Designing a nanobody against a RelE/ParE family toxin

The target is a type II toxin-antitoxin system RelE/ParE family toxin from the Terrabacteria group.

Target sequence: MYEIIFYDTADGKCPVQDFLDSLDSKFLAKTLRTIDLLETNGPLLREPYSKPLENGIFELRTKHGSDINRVFYFFIIGQKIILTNGIIKKTNKTPKSAIDLAKKYKTDYEWRHRNEQL

Starting nanobody, numbered sequentially along the chain: QVQLQESGGGLVQPGGSLRLSCAASGLTAIYYPMSWYRQAPGKERELVATTSHRGDVQQYADSVKGRFTISRDNAKNTVSLQMNSLKPEDTAVYYCNLLALLRGGVYDYWGQGTQVTVSS

Here is the predicted structure of the unmutated complex.
């Protein structure tokens, strides 16, 4: 079992929490259950729920009707999973801007926590 | 064990006010919005108000906007519903709801409900 952690920006914003707060209640419930699958399965989670992207970034996918949301994440040492940001798209193609943002957040997290891996 | 306990229901005249409170105990969660629902006799349970995990975003049913205010106190794990300008149509059992992402699972918790009756 892995530990789910929401990434916080240096100024205290939480992009994943803001994203979850934007979802209607049924979509939110389904998204939380998909996050629970990630917590349980960790790196074993596969399509249709998880897809590797680039630079160690993964996308977690939740479908509700014709809508698909994606929550981006990466692994760190100690069986921990950091969720960075989320988006809703009706297409299968993940926007480059969302992936670039996840990479930026991963770099920020790794730099700010570089002294905690003891 | 997570438990939700509502209080503050009762009988009130039209135009009056009540404040409902819901206390959550036994909870440590990664993410949990809190909501009030209500169910009138012969009707389906309906969402009344929701507040975000941090309490900075609120949503209301159209029928209660401007009259009801949801707030939460995360230090006490409580959510409140201030109900003003009450109407007979607001008569219902009011339920506290919490959907929580915990370590080890997602759980949907409900209180036992508190009766609100608006009549002359």
């Amino acid at each position: 079992m892995y530990e789910i952690i929401f990434y916080d920006t240096a100024d205290g914003k939480c992009p994943v929490q803001d994203f979850l707060d934007s979802l209607d209640s049924k979509f939110l419930a389904k998204t939380l259950r998909t996050i629970d699958l990630l917590e349980t399965n960790g790196p074993l989670l596969r399509e249709p729920y998880s897809k590797p992207l680039e630079n160690g970034i993964f996308e977690l996918r939740t479908k509700h009707g014709s809508d698909i949301n994606r929550v981006f994440y990466f692994f760190i040492i100690g069986q921990k999973i950091i969720l960075t940001n989320g988006i809703i798209k009706k297409t299968n193609k993940t926007p480059k801007s969302a992936i670039d943002l996840a990479k930026k957040y991963k770099t920020d997290y790794e730099w700010r926590h570089r002294n905690e891996q003891l | 064990q997570v438990q939700l306990q509502e209080s503050g229901g009762g009988l009130v005249q039209p135009g009056g006010s009540l404040r409902l409170s819901c206390a959550a105990s036994g909870l440590t969660a990664i993410y949990y919005p809190m909501s009030w629902y209500r169910q009138a006799p012969g009707k389906e349970r309906e969402l009344v108000a929701t507040t975000s995990h941090r309490g900075d975003v609120q949503q209301y049913a159209d029928s209660v906007k401007g009259r009801f205010t949801i707030s939460r106190d995360n230090a006490k794990n409580t959510v409140s519903l201030q109900m003003n300008s009450l109407k007979p149509e607001d008569t219902a059992v009011y339920y506290c709801n919490l959907l929580a992402l915990l370590r080890g699972g997602v759980y949907d918790y409900w209180g036992q409900g508190t009766q609100v009756t608006v009549s002359s």

Nothing here is measured: all structures and effects on binding are computed predictions.

Trial 1. Problem: His53 in the binder's CDR2 lies against target Gln17. What does His53Asn do? Solution: It is predicted to be strongly deleterious, leaving no reliable pose. The starting design may depend on the ring's packing, though one lost contact hardly explains so large an effect.

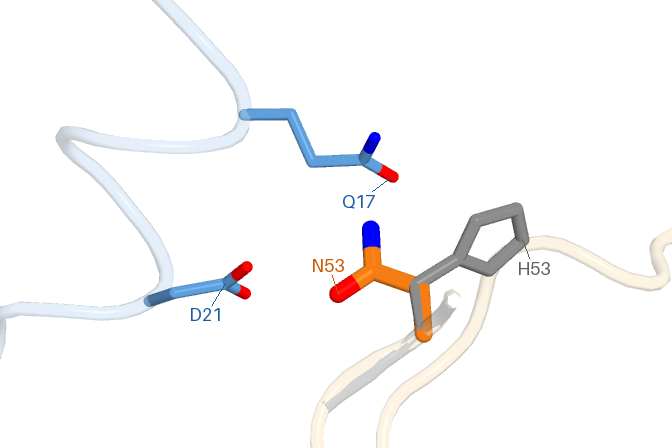
His53Asn overlaid on the earlier pose, with the old side chain gray, the new one orange and target Gln17 and Asp21 blue. Dashes in these pictures mark polar contacts in a single prediction; the discussion ignores those that don't recur across predictions.

Trial 2. Problem: Leu101 in CDR3 touches target Phe6 and Ile35. How does Leu101Tyr fare? Solution: The prediction is strongly deleterious, and the binder's placement becomes uncertain. A bulky ring with a polar tip probably fits this hydrophobic patch poorly.

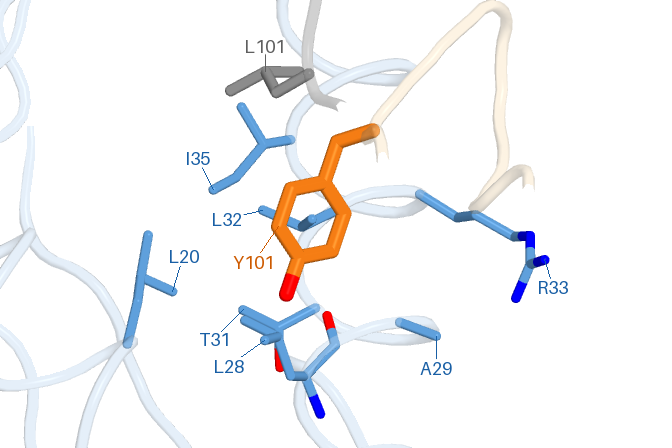
Leu101Tyr overlaid on the earlier pose, near target Leu32 and Ile35.

Trial 3. Problem: Tyr31 in CDR1 packs against target Phe6, Gln17, Leu20, Leu28 and Leu32 and hydrogen-bonds to Asp21. What follows from Tyr31Asp? Solution: This substitution is predicted to be highly deleterious, with no trustworthy pose. Aspartate would remove the ring and put a negative charge among hydrophobic residues, close to target Asp21.

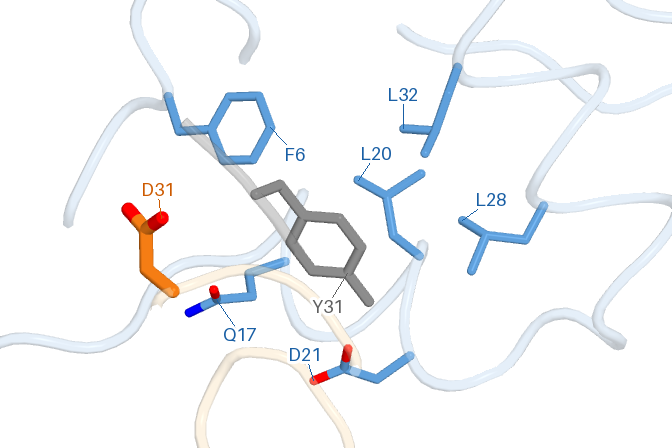
Tyr31Asp overlaid on the earlier pose, among target Phe6, Leu20, Asp21 and Leu28.

Trial 4. Problem: Pro33 in CDR1 only grazes target Leu28. What is the effect of Pro33Val? Solution: It is predicted to be beneficial and is carried forward. Val33 packs against that leucine, suggesting that its branched side chain reaches the hydrophobic surface better.

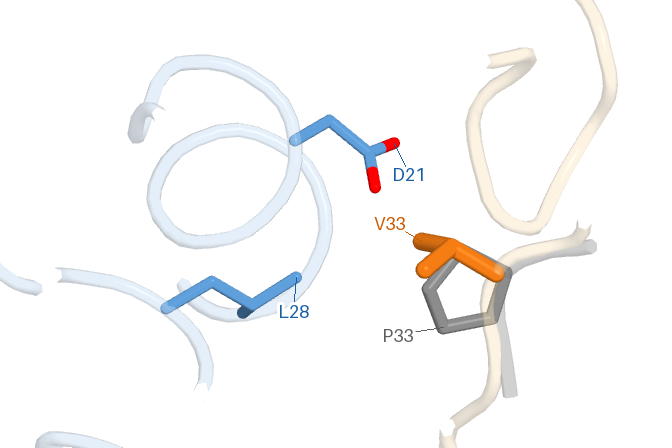
Pro33Val beside target Asp21 and Leu28.

Trial 5. Problem: Tyr31 retains its hydrophobic neighbours and its bond to target Asp21. What happens with Tyr31Trp? Solution: A strongly deleterious effect is predicted, and no dependable pose emerges. Aromatic character alone seems insufficient, since tryptophan is larger and lacks tyrosine's hydroxyl.

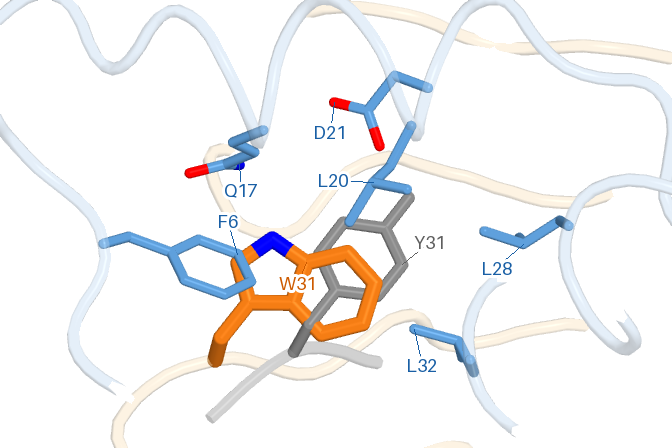
Tyr31Trp among target Phe6, Leu20, Asp21 and Leu28.

Trial 6. Problem: Leu101 now rests on target Leu32 and Ile35. How does Leu101Ile compare? Solution: It is predicted to be strongly deleterious, again without a reliable pose. Isoleucine matches leucine in size but branches nearer the backbone, so shape probably matters here.

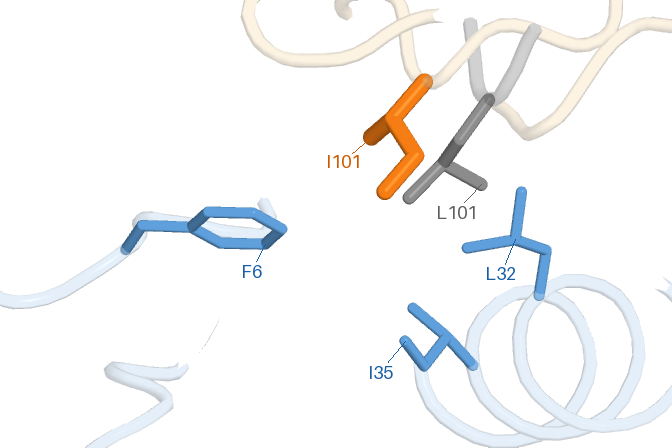
Leu101Ile near target Phe6, Leu32 and Ile35.

Trial 7. Problem: Leu102 in CDR3 makes only glancing contact with target Glu39. What does Leu102Gly do? Solution: The substitution is predicted to be beneficial and joins the best design so far. Gly102 is just as marginal a contact, so the interface offers no explanation; glycine may let the loop bend more comfortably.

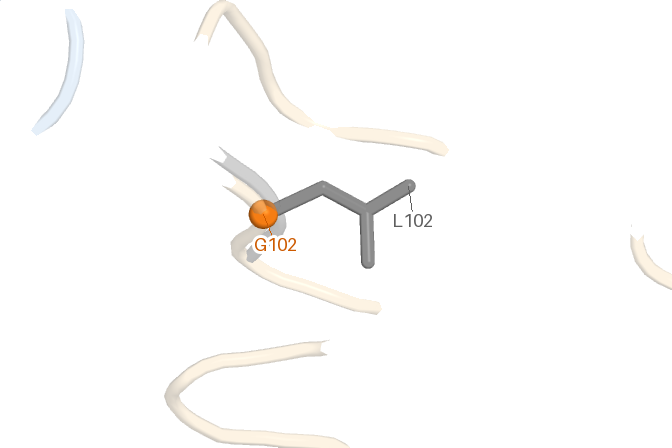
Leu102Gly, with no target residue near enough to draw.

Trial 8. Problem: The backbone of Gly104 in CDR3 hydrogen-bonds to target Glu39. What comes of Gly104Arg? Solution: It is predicted to be deleterious. The pose shifts, and Arg104 touches target Ile5 and forms a salt bridge with Glu3, but sits near the positive Lys80. The bond to target Glu39 disappears, as do contacts made by binder Arg54, Gln59 and Arg103, which probably outweighs the new bridge.

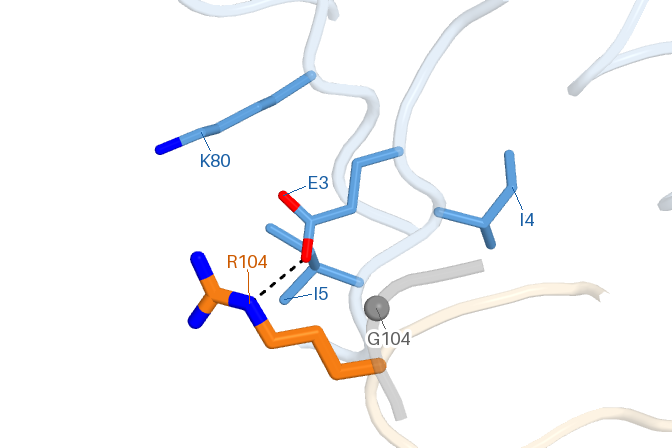
Gly104Arg near target Glu3, Ile5 and Lys80, with the old binder overlaid on the new pose.

Trial 9. Problem: Asp56 in CDR2 sits near target Asp21, which is also negative. What does Asp56Gly change? Solution: The predicted effect is neutral, and it is not kept. Gly56 has no stable contact, and binder Arg54 loses a salt bridge to target Asp18, perhaps offsetting the relief from repulsion.

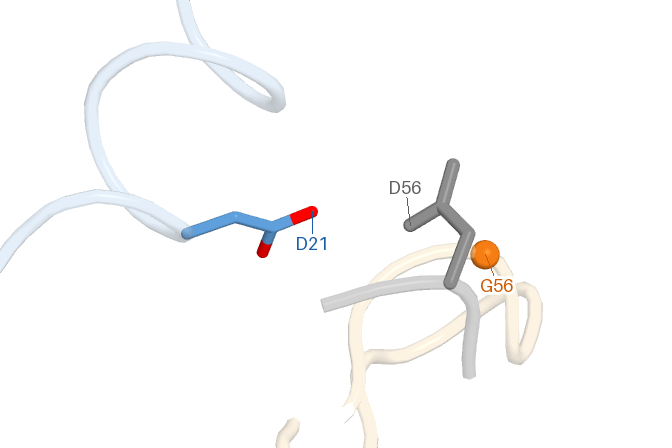
Asp56Gly near target Asp21.

Trial 10. Problem: His53 now packs against and hydrogen-bonds to target Gln17, while its backbone bonds to Asp21. How does His53Asn fare with Val33 and Gly102 present? Solution: This time it is predicted to be beneficial, and it is retained. Asn53 keeps a bond to target Gln17, binder Ser52 and Gln59 gain bonds to target Asp21, and binder Arg54 switches its salt bridge from target Asp18 to Asp8. Binder Asp56 no longer crowds target Asp21. The contrast with trial 1 suggests that asparagine's value depends on the surrounding loops.

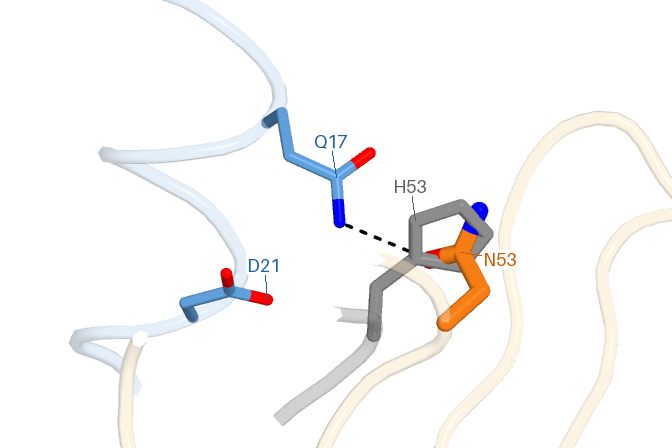
His53Asn beside target Gln17 and Asp21.

Trial 11. Problem: Tyr31 occupies its hydrophobic site, Ser52 bonds to target Asp21, and Arg54 touches target Cys14 and Gln17 and pairs with Asp8. What do Tyr31Lys, Ser52Asp and Arg54Ser do together? Solution: They are predicted to be strongly deleterious. In a different pose, Lys31 touches target Leu28 and bonds to the Asp21 backbone, Asp52 bonds to target Ser25, and Ser54 just brushes that serine. Losing tyrosine is a plausible cause, but the three effects cannot be separated.

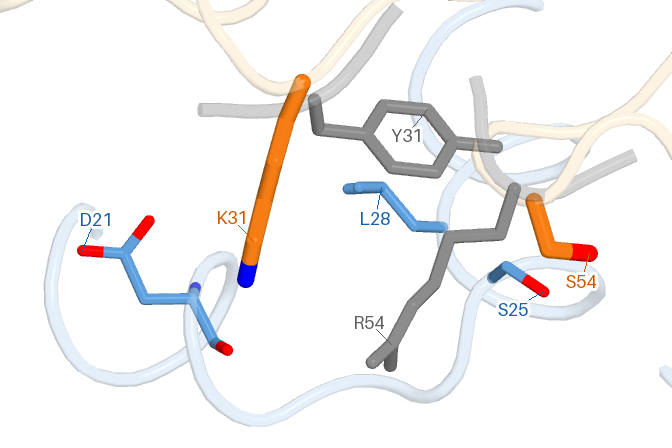
Tyr31Lys and Arg54Ser near target Asp21, Ser25 and Leu28, with the old binder overlaid on the new pose.

Trial 12. Problem: Binder Val33 packs against target Leu28, while binder Ala29 and Asp56 have no lasting contacts. What results from Ala29Asn, Val33Pro and Asp56Asn? Solution: The combination is predicted to be highly deleterious and yields no credible pose. It undoes the substitution from trial 4, though either asparagine could also contribute.

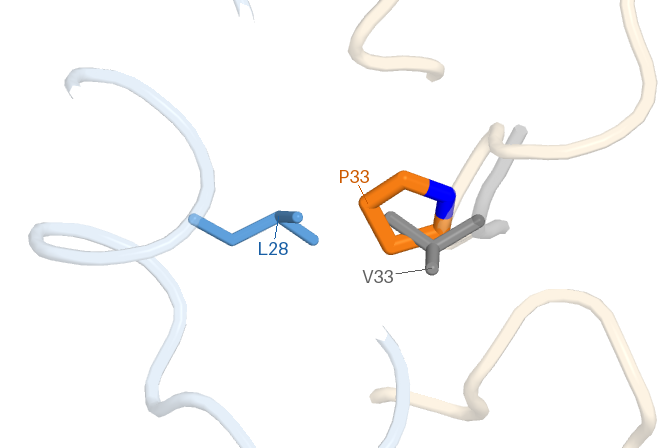
Val33Pro beside target Leu28.

Trial 13. Problem: Gln58 in CDR2 has no consistent target contact. What does Gln58Ile do? Solution: It is predicted to be neutral and is set aside. Ile58 finds no steady partner either, which probably explains the result.

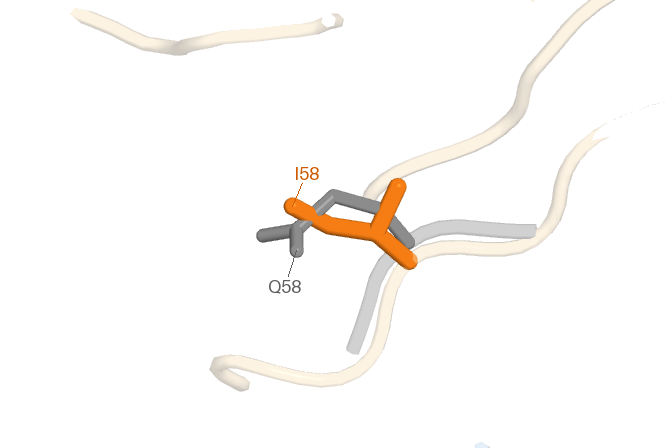
Gln58Ile, with no target residue near enough to draw.

Trial 14. Problem: Arg103 in CDR3 lies against target Glu3. What follows from Arg103Gly? Solution: The prediction is neutral, so arginine stays. Gly103 merely skims target Glu39, suggesting that the Glu3 contact contributes little.

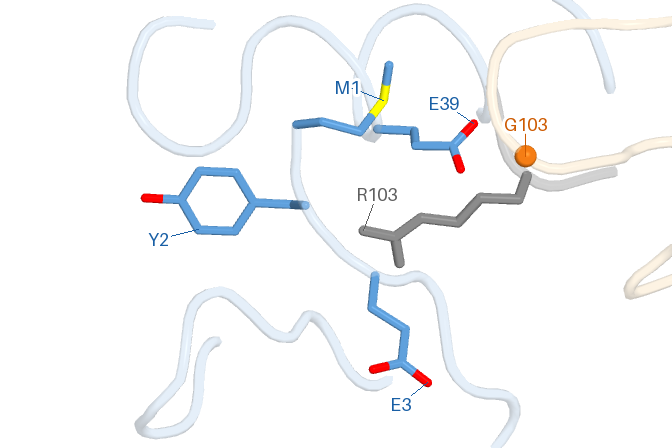
Arg103Gly near target Glu3 and Glu39.

Trial 15. Problem: Binder Asp56 and Gln58 lack steady contacts, while Val106 in CDR3 touches target Leu32, Arg33 and Asp36. How do Asp56Ala, Gln58Ile and Val106Leu fare together? Solution: The set is predicted to be beneficial, and all three are kept. Ala56 meets target Asp21, Ile58 covers target Asp21, Asp24 and Leu28, and Leu106 keeps valine's partners. Binder Gln59 moves its bond to the backbone of target Ser25, and the Gly105 backbone bonds to target Glu39, while binder Val33 loses its packing and Arg54 its salt bridge. Broader packing may explain the gain, but this trial cannot apportion credit.

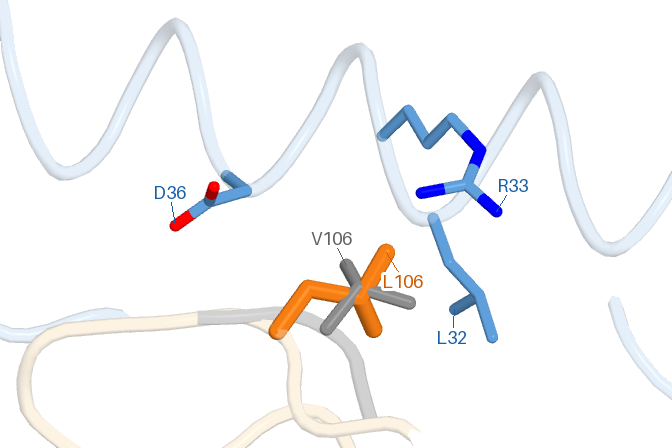
Val106Leu against target Leu32, Arg33 and Asp36.

Trial 16. Problem: Arg103 now both touches target Glu3 and forms a salt bridge with it. What does Arg103Tyr change? Solution: It is predicted to be neutral and is not adopted. Tyr103 keeps the packing, and the backbone of binder Leu106 gains a bond to target Asp36. As with glycine, the positive charge appears dispensable.

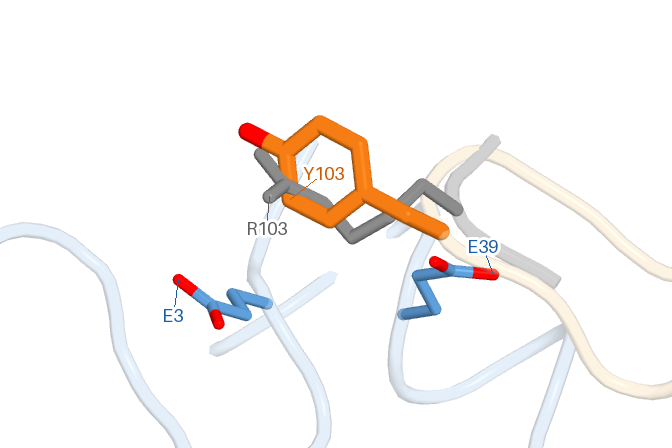
Arg103Tyr near target Glu3 and Glu39.

Trial 17. Problem: Leu101 now packs against target Ile35 and Asp36. What happens with Leu101Asn? Solution: A strongly deleterious effect is predicted. Asn101 touches target Leu32 and bonds to its backbone, but the former packing is gone, along with the bond from binder Gly105 to target Glu39. A polar amide apparently cannot replace leucine's hydrophobic fit.

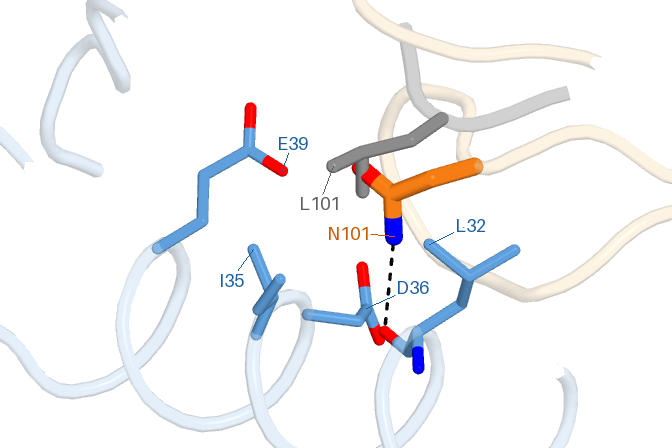
Leu101Asn near target Leu32, Ile35, Asp36 and Glu39.

Trial 18. Problem: Leu106 spans target Leu32, Arg33 and Asp36. What is the effect of Leu106Val? Solution: The reversal is predicted to be deleterious. Val106 misses target Asp36, and binder Ala56 and Ile58 lose packing, although binder Val33 and Leu99 gain contact with target Leu28 and Arg54 recovers its salt bridge. This isolates a contribution from Leu106, whose extra length may help seat the whole binder.

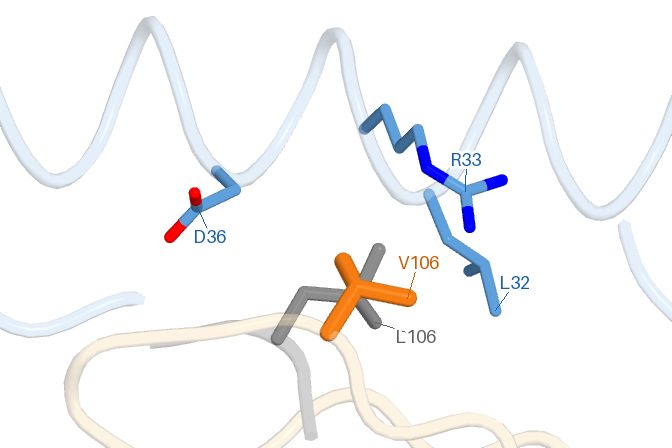
Leu106Val against target Leu32, Arg33 and Asp36.

Trial 19. Problem: Leu99 in CDR3 rests on target Ala29 and Leu32. How does Leu99Phe compare? Solution: It is predicted to be neutral, and leucine remains. Phe99 has the same partners, and binder Leu101 adds contact with target Leu32. This spot seems to accept either hydrophobic shape.

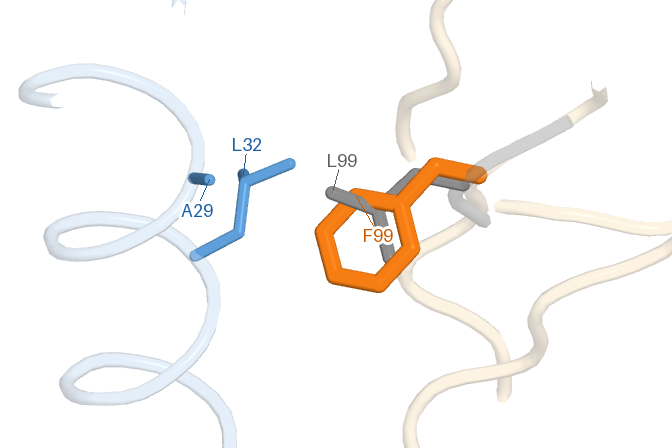
Leu99Phe against target Ala29 and Leu32.

The best design overall comes from trial 15 and carries Pro33Val, His53Asn, Asp56Ala, Gln58Ile, Leu102Gly and Val106Leu. It is predicted to be far better than the start, with a confidently modelled interface.

Final sequence: QVQLQESGGGLVQPGGSLRLSCAASGLTAIYYVMSWYRQAPGKERELVATTSNRGAVIQYADSVKGRFTISRDNAKNTVSLQMNSLKPEDTAVYYCNLLALGRGGLYDYWGQGTQVTVSS

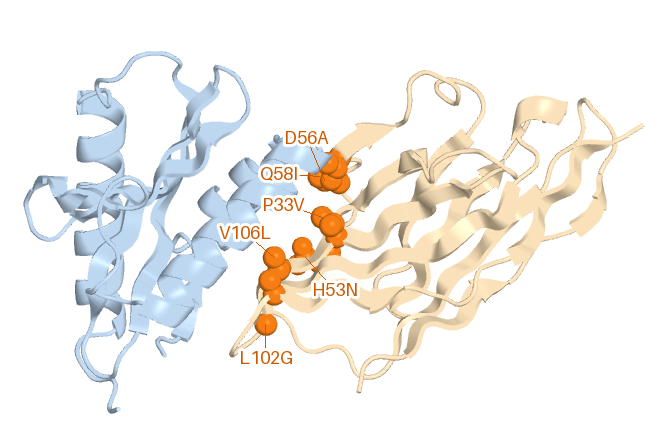
The final complex, with the target pale blue, the binder pale orange and side chains that differ from the start as orange spheres.

Against this target, the predictions favor close hydrophobic packing on Phe6 and the helical residues Leu20, Leu28, Leu32 and Ile35. Binder Tyr31 appears central, combining a ring with a hydrogen bond to target Asp21. Binder position 101 favors leucine specifically, 106 prefers leucine to valine, and 99 accepts leucine or phenylalanine. Valine is favored over proline at 33, although its direct contact does not persist.

Around this core, the predictions favor small polar binder residues, Ser52 and Asn53, bonding to target Asp21 and Gln17, with Ala56 and Ile58 packing nearby. Asn53 and Ile58 both depend on their context. In CDR3, glycine suits 102, the backbones of Gly104 and Gly105 bond to target Glu39, and 103 is tolerant. The predictions argue against replacing binder Tyr31 or Leu101, even with similar residues, and against trading the Gly104 backbone bond for an arginine salt bridge.